# Fitting a minibinder to a helix on a PTS EIIB domain

How do you grip a protein surface where greasy and charged side chains sit side by side? Our target, a PTS EIIB type-4 domain-containing protein from Eubacteriales, presents a helix with isoleucine, methionine and leucine among lysines and an aspartate. A binder has to cover the nonpolar groups without stranding their polar neighbours away from water.

Target sequence: MSIIHVRIDDRLVHGQVAMIWTNVLSATRIMVVDDEASKSDIKKMSLKLATPNGVSLSVLTIEAASKRIHEGVYEGQRVLLVIKSPENLLRLIKYGVDITEANLGNLTAKDGLHHFSNTIIMNDEQVNVCKQLRKLDVKLTMQVLPTDDASEVII

The starting minibinder, 88 residues long: EEEEEEEEEEDEELFEKFIESNGNNDEEDYDFLLKFLSKAEKYYEESKKGKNYSEEEIELIKELLKVVKEKIAEFEEEEEEEEEEENQ

Computed backbone of the complex, before any changes:
């Protein structure tokens, strides 16, 4: 498995966080798994320009990401997988991608009533999806910086 | 026409090559960004003429133009630094 870390971030790839995480993880590739972004040249350009120099970017649909992962296209690389929501992570797992842990990096729902941290605010639907992920033995953590201790999400 | 189709395929290939590159060819990246800037400015001018672009799309194009110009300036600054070192 070439995926070394899974990050849920509703901004996908954003500034300083992308730099810090890729450096500490020694990631060679960021894989953005998002159906909408994969169809938008403007969004792909924005993501590329937010990606650190020396790091490759893939912007893929959920189905295409599943196919490339199963085919071992990125074997030997250190892949940081980024996905915008717990819902999309559940969909990726349902395509057969084996993911056992994910970090809630940033998730700030406008209608969110469940405050887990300053950067993790979820609505009822998102909490329910996280419960489904936990039932599939996916460990959910909250960790702002790679040097911080990770907190496990208790649902 | 066939010639126009070949040019569009080449542009799409260059775009995907840029997206998937790891930034190890500064001249190719710089050349691509200059071409992209021209296209992005054209889209921005069209949005100001009251085409049916959403406010969200207009803001995305505007922010993208800002970031592309910053990246181009970074390449030009690096080139100046290399020339200084060679001339010492």

All structures and binding outcomes here are computed, not measured.

At the start, binder helix 1 lays Phe15, Phe18 and Ile19 across target Asp41, Lys44, Met45 and Lys48. Helix 2 meets target Met45, helix 3 reaches Ile42, Met45 and Leu49, and a binder loop touches target Gly54. This design is our first running best.

## Round 1: p.Phe15Leu, p.Phe18Leu, p.Ile19Val

The predicted effect of these mutations on binding is strongly negative. All three original helix 1 side chains rest against target Met45, and with smaller replacements the binder has no reliable placement. Hydrophobic character alone seems insufficient here, though we cannot tell which loss of bulk matters most.

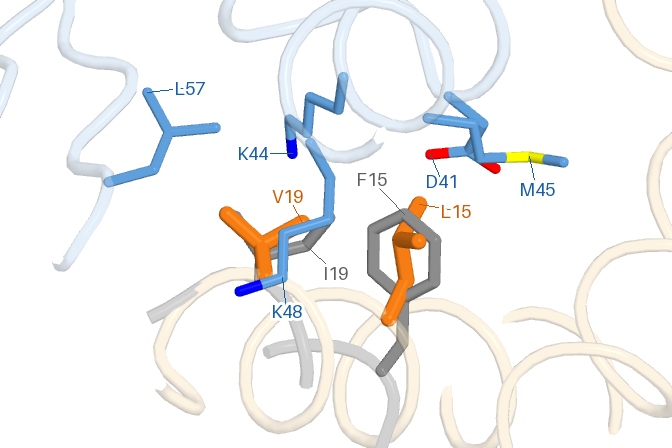
Binder p.Ile19Val and p.Phe15Leu beside target Asp41, Lys44, Met45 and Lys48, with old side chains gray, new ones orange and target residues blue. Here and below, any dashes link polar atoms that lie close in one sampled model; the text goes by what most predictions agree on, which may be fewer bonds.

## Round 2: p.Ile19Leu, p.Leu64Met

This pair is detrimental to modelled binding. Binder Leu19 gives up target Met45 but gains hydrogen bonds involving the backbone with Lys48 and Leu57. Binder Met64 keeps target Ile42 and Met45 and adds Leu49. With so much apparently gained, the contacts do not explain the decline.

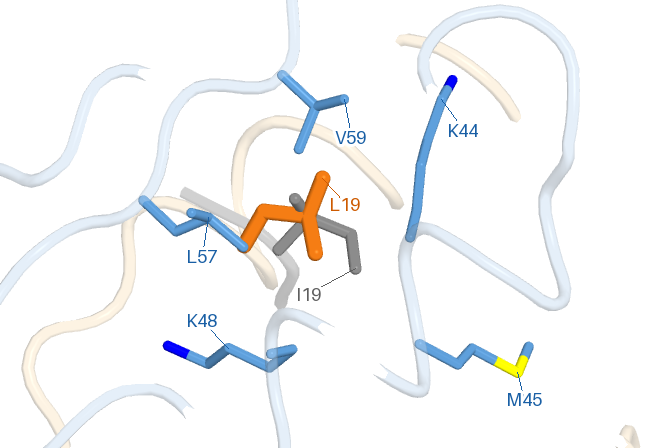
Binder p.Ile19Leu with target Lys44, Met45, Lys48 and Leu57.

## Round 3: p.Phe18Glu, p.Lys71Leu

With these mutations, predicted affinity worsens sharply. Binder Phe18 lies against target Met45 and Lys48, whereas Lys71 only grazes target Leu49 and Asn53. The variant has no dependable bound arrangement. Putting a charge where a ring covered methionine is a plausible cause, but it is not tested alone.

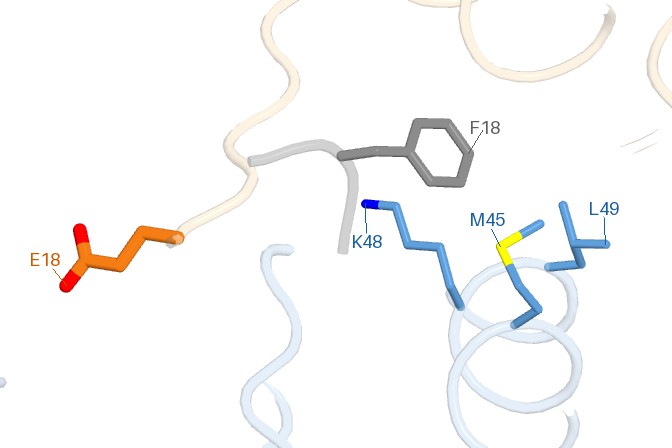
Binder p.Phe18Glu, overlaid on the earlier design's pose, with target Met45, Lys48 and Leu49.

## Round 4: p.Phe15Leu, p.Leu33Tyr, p.Phe36Leu

These changes are expected to make the binder less sticky. Binder Leu15 retains target Asp41 and Met45 but loses Lys44, and Leu36 only brushes the Met45 that phenylalanine leaned on. Binder position 33 goes from marginal contact to none that lasts. Shorter side chains probably cover the target helix less well.

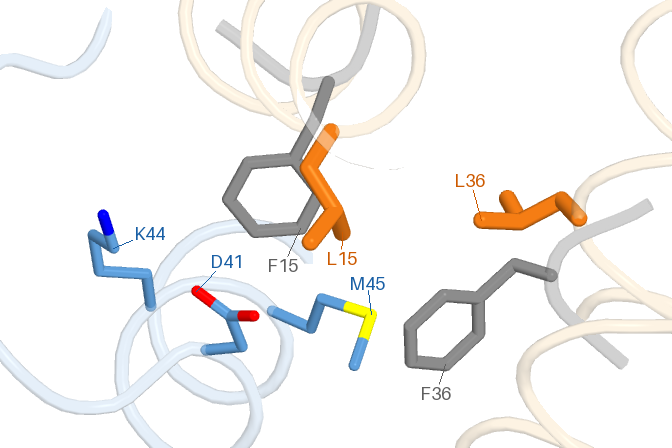
Binder p.Phe15Leu and p.Phe36Leu with target Asp41, Lys44 and Met45.

## Round 5: p.Phe15Asn, p.Phe18His

The computed effect on binding is strongly negative, so the start remains the running best. Both binder phenylalanines touch target Met45, and their polar replacements leave no trustworthy docked structure. This suggests that the starting design relies on a large nonpolar face on helix 1.

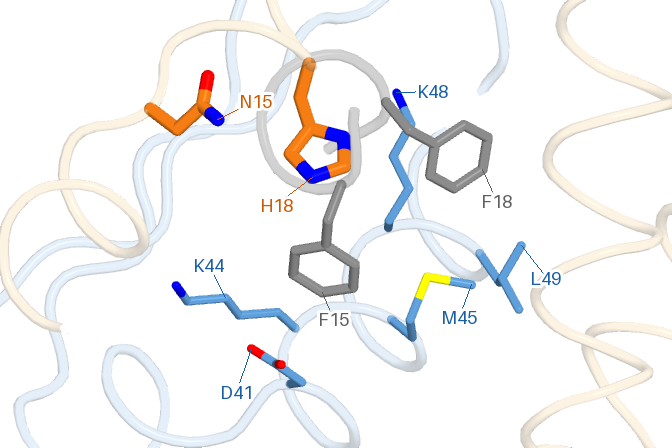
Binder p.Phe18His and p.Phe15Asn, overlaid on the earlier design's pose, with target Asp41, Lys44, Met45 and Lys48.

## Round 6: p.Leu64Asn

This single mutation is favorable for predicted binding and gives a new running best. Binder Leu64 offers only nonpolar contact with target Ile42 and Met45. Asn64 hydrogen-bonds to the backbone of target Ile42 while nestling against Met45, Ser46 and Leu49.

A polar group can pay its way in a greasy patch if it finds a partner, which may be happening here. The surroundings shift too: binder Phe36 gains target Lys48, while binder Phe18 and Phe32 let go of Met45.

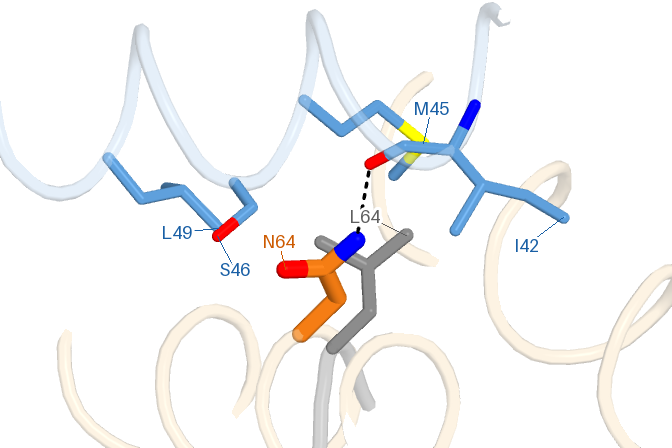
Binder p.Leu64Asn with target Ile42, Met45, Ser46 and Leu49.

## Round 7: p.Asn22Tyr, p.Ala40Ile, p.Asn64Gln

Modelled affinity worsens with this set. Binder Gln64 keeps the bond to the target Ile42 backbone and adds one to Ser46. Binder Tyr22 holds target Gly54 and spreads onto Val55 and Ser56, while position 40 loses its faint touch on Met45. These contacts offer no clear explanation, and an extra hydrogen bond evidently guarantees nothing.

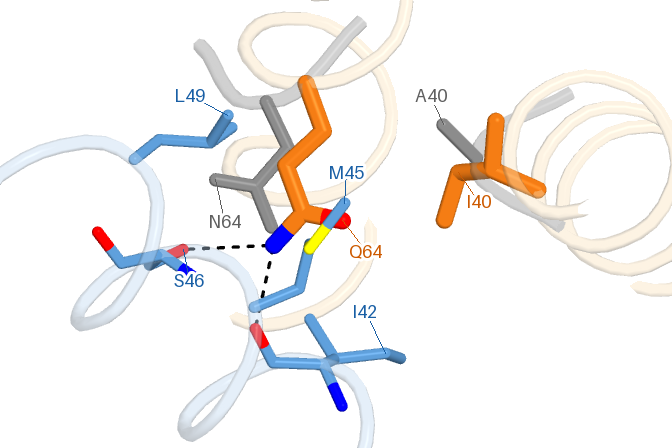
Binder p.Asn64Gln and p.Ala40Ile with target Ile42, Met45, Ser46 and Leu49.

## Round 8: p.Glu12Gln, p.Asn64Leu

The pair renders the binder less sticky in the prediction. Binder Gln12 removes a negative charge near target Asp41, which should ease repulsion. Restoring binder Leu64, however, forfeits the hydrogen bond to target Ile42 and contact with Ser46 and Leu49. Read alongside round 6, the reversion is the likelier culprit.

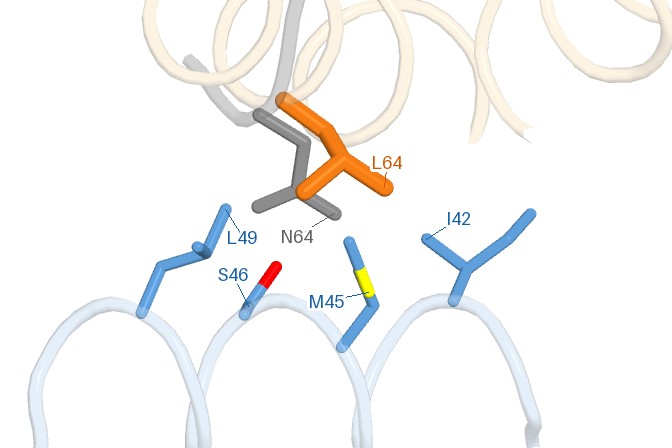
Binder p.Asn64Leu with target Ile42, Met45, Ser46 and Leu49.

## Round 9: p.Ile19Lys, p.Asn64Thr

The predicted effect on binding is severely negative, and no convincing complex emerges. Binder Ile19 sits against target Lys44 and Lys48, where another lysine could be repelled. Threonine at binder position 64 may also be too short to reach the target Ile42 backbone.

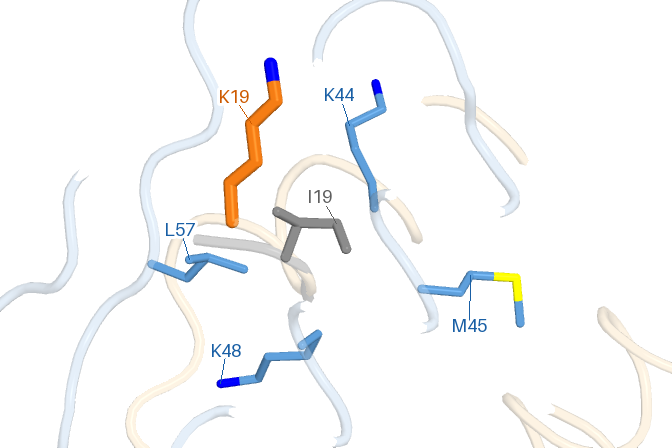
Binder p.Ile19Lys with target Lys44, Met45, Lys48 and Leu57.

## Round 10: p.Phe36Leu, p.Leu60Ile, p.Asn64Asp

Together these are highly detrimental to computed binding, leaving the binder's placement uncertain. In the running best, binder Phe36 spans target Met45, Lys48 and Leu49, and Leu60 touches target Ile42. Unlike binder Asn64, a charged aspartate side chain cannot donate a hydrogen bond to the target backbone. Any of the changes could contribute.

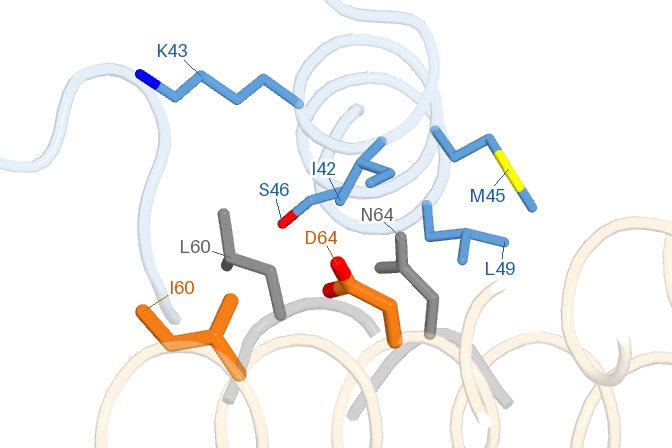
Binder p.Asn64Asp and p.Leu60Ile, overlaid on the earlier design's pose, with target Ile42, Lys43, Met45, Ser46 and Leu49.

## Round 11: p.Glu1His, p.Asn22Pro

Predicted affinity improves, and both mutations join Asn64 in the running best. Binder Pro22 preserves the main-chain hydrogen bond with target Gly54 and adds contact with Val55. Proline restricts backbone motion, so it may steady the loop. Binder position 1 has no lasting contact before or after, but its contribution cannot be separated out.

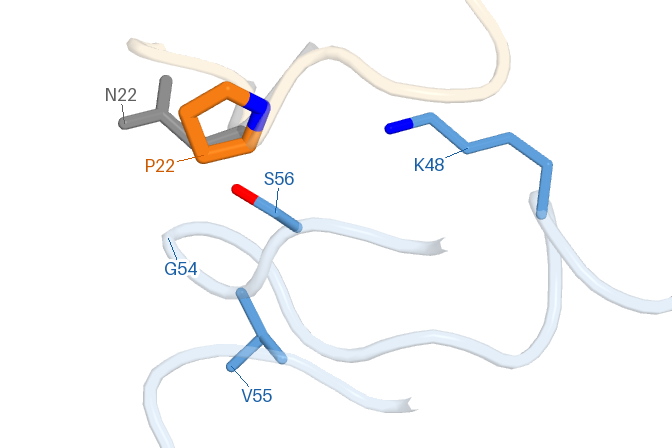
Binder p.Asn22Pro with target Lys48, Gly54, Val55 and Ser56.

## Round 12: p.Phe32Met, p.Tyr43Trp, p.Val68Ile

This trio makes the modelled binder stickier, and all three are carried forward. Binder Met32 reaches target Lys48, where Phe32 had no stable contact, and binder Ile68 settles onto the Leu49 that valine only skimmed. Binder Trp43 loses tyrosine's hydrogen bond to target Asp41 but still covers Asp41, Ile42 and Met45. Better nonpolar fit is a reasonable reading of the combined gain.

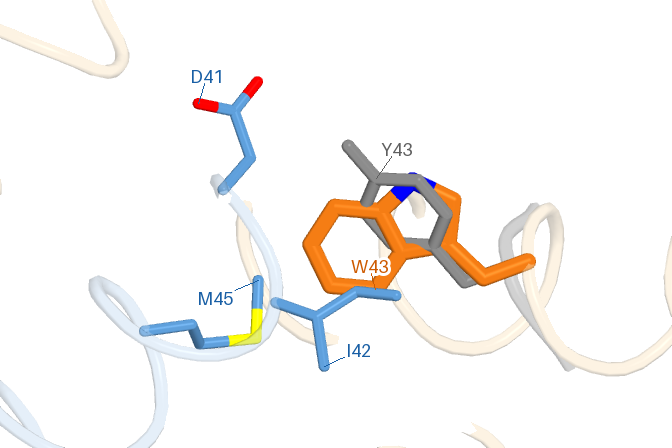
Binder p.Tyr43Trp with target Asp41, Ile42 and Met45.

## Round 13: p.Glu20Leu, p.Phe36Tyr, p.Ile61Val

The expected effect on binding is negative. Binder Tyr36 still meets target Met45, Lys48 and Leu49, binder Val61 still meets Ile42, and position 20 remains peripheral. The cost may lie elsewhere: binder Pro22 loses its hydrogen bond to target Gly54 and its contact with Val55, and binder Met32 leaves Lys48.

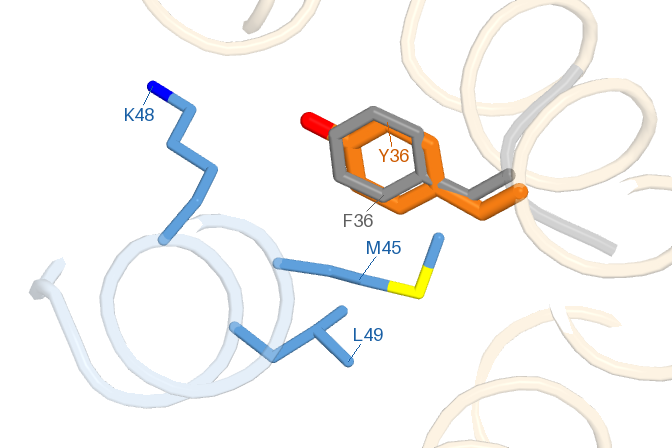
Binder p.Phe36Tyr with target Met45, Lys48 and Leu49.

## Round 14: p.Phe36Leu

On its own, this mutation is detrimental to predicted binding. Binder Leu36 keeps target Met45 but loses Lys48 and Leu49, and binder Met32 also slips off Lys48. The broad phenyl ring appears to bridge a stretch of helix that leucine cannot.

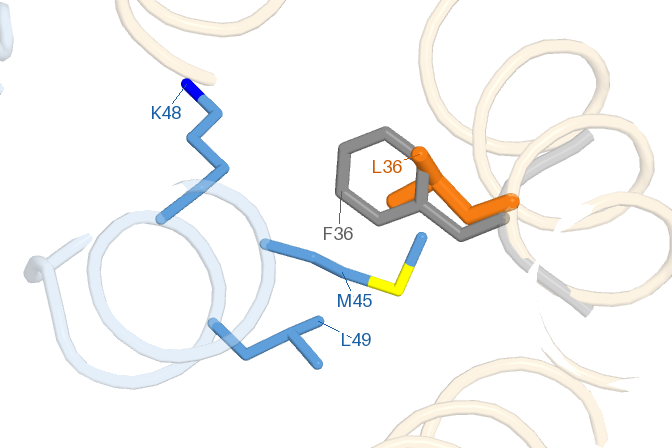
Binder p.Phe36Leu with target Met45, Lys48 and Leu49.

## Round 15: p.Ser21Tyr, p.Tyr53Trp, p.Ile61Phe

Computed affinity worsens greatly with these larger residues. Binder Tyr21 keeps the backbone hydrogen bond to target Lys48, and Trp53 stays on target Ile42, but Phe61 hardly reaches the Ile42 that isoleucine held. Binder Met32 and Phe36 both lose target Lys48, and Phe36 also loses Leu49. The added bulk may unseat helix 2.

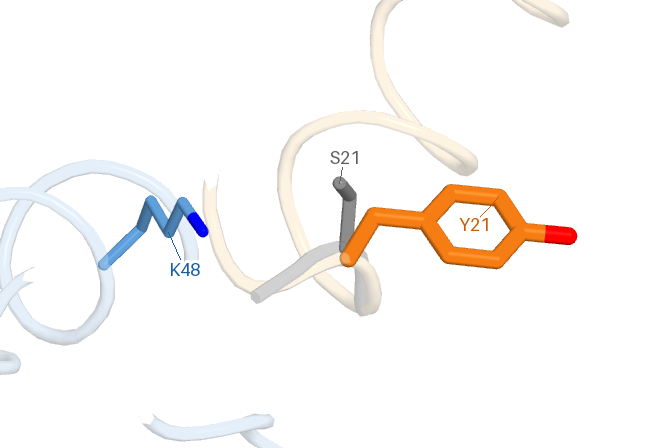
Binder p.Ser21Tyr with target Lys48.

## Round 16: p.Asp29Gln

This mutation is predicted to leave the binder about as sticky as before, and it is not kept. Binder Asp29 scarcely meets target Asn53, while Gln29 rests against it and forms a hydrogen bond. At the rim, that bond may simply replace one with water.

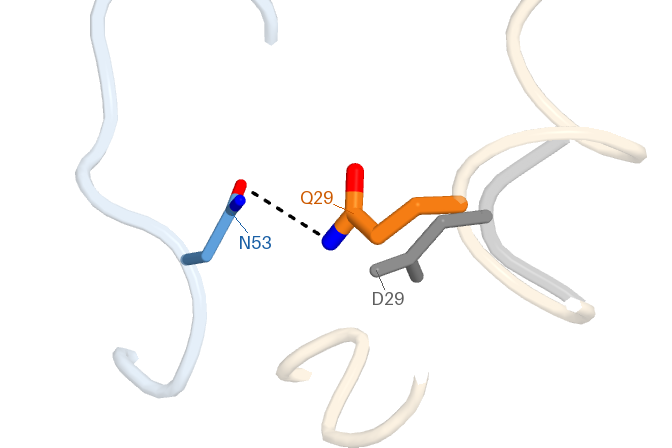
Binder p.Asp29Gln with target Asn53.

## The resulting design

The overall best is the round 12 design, whose predicted binding is far better than the start's and whose interface is modelled with confidence. It carries p.Glu1His, p.Asn22Pro, p.Phe32Met, p.Tyr43Trp, p.Leu64Asn and p.Val68Ile.

Final sequence: HEEEEEEEEEDEELFEKFIESPGNNDEEDYDMLLKFLSKAEKWYEESKKGKNYSEEEIELIKENLKVIKEKIAEFEEEEEEEEEEENQ

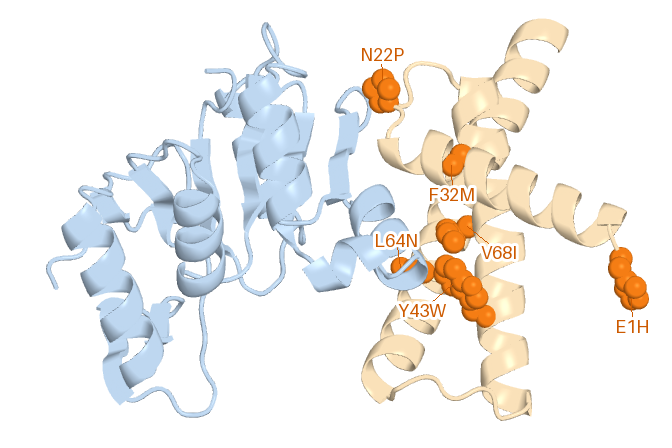
The final complex, with the target pale blue, the binder pale orange and side chains that differ from the start as orange spheres.

## What this target wants

The predictions favor broad nonpolar cover over target Ile42, Met45 and Leu49, with a well-placed polar group inside it. The clearest evidence, from single mutations, supports asparagine over leucine at binder position 64, bonding to the target Ile42 backbone, and phenylalanine over leucine at 36, spanning target Met45, Lys48 and Leu49.

Grouped mutations give softer support for keeping binder Phe15, Ile19 and Ile61, and also Phe18, although it is no longer a main contact in the final complex. They likewise favor binder Pro22 at the target's Gly54 loop, and the hydrophobic combination of Met32, Trp43 and Ile68.

The predictions argue against shrinking the helix 1 rings or making them polar. Combinations that put lysine beside target Lys44 and Lys48, replace binder Asn64, or add aromatic bulk at binder positions 21, 53 and 61 also fare poorly. Judge any new contact by what happens to the rest of the interface, since extra hydrogen bonds here often come without better predicted binding.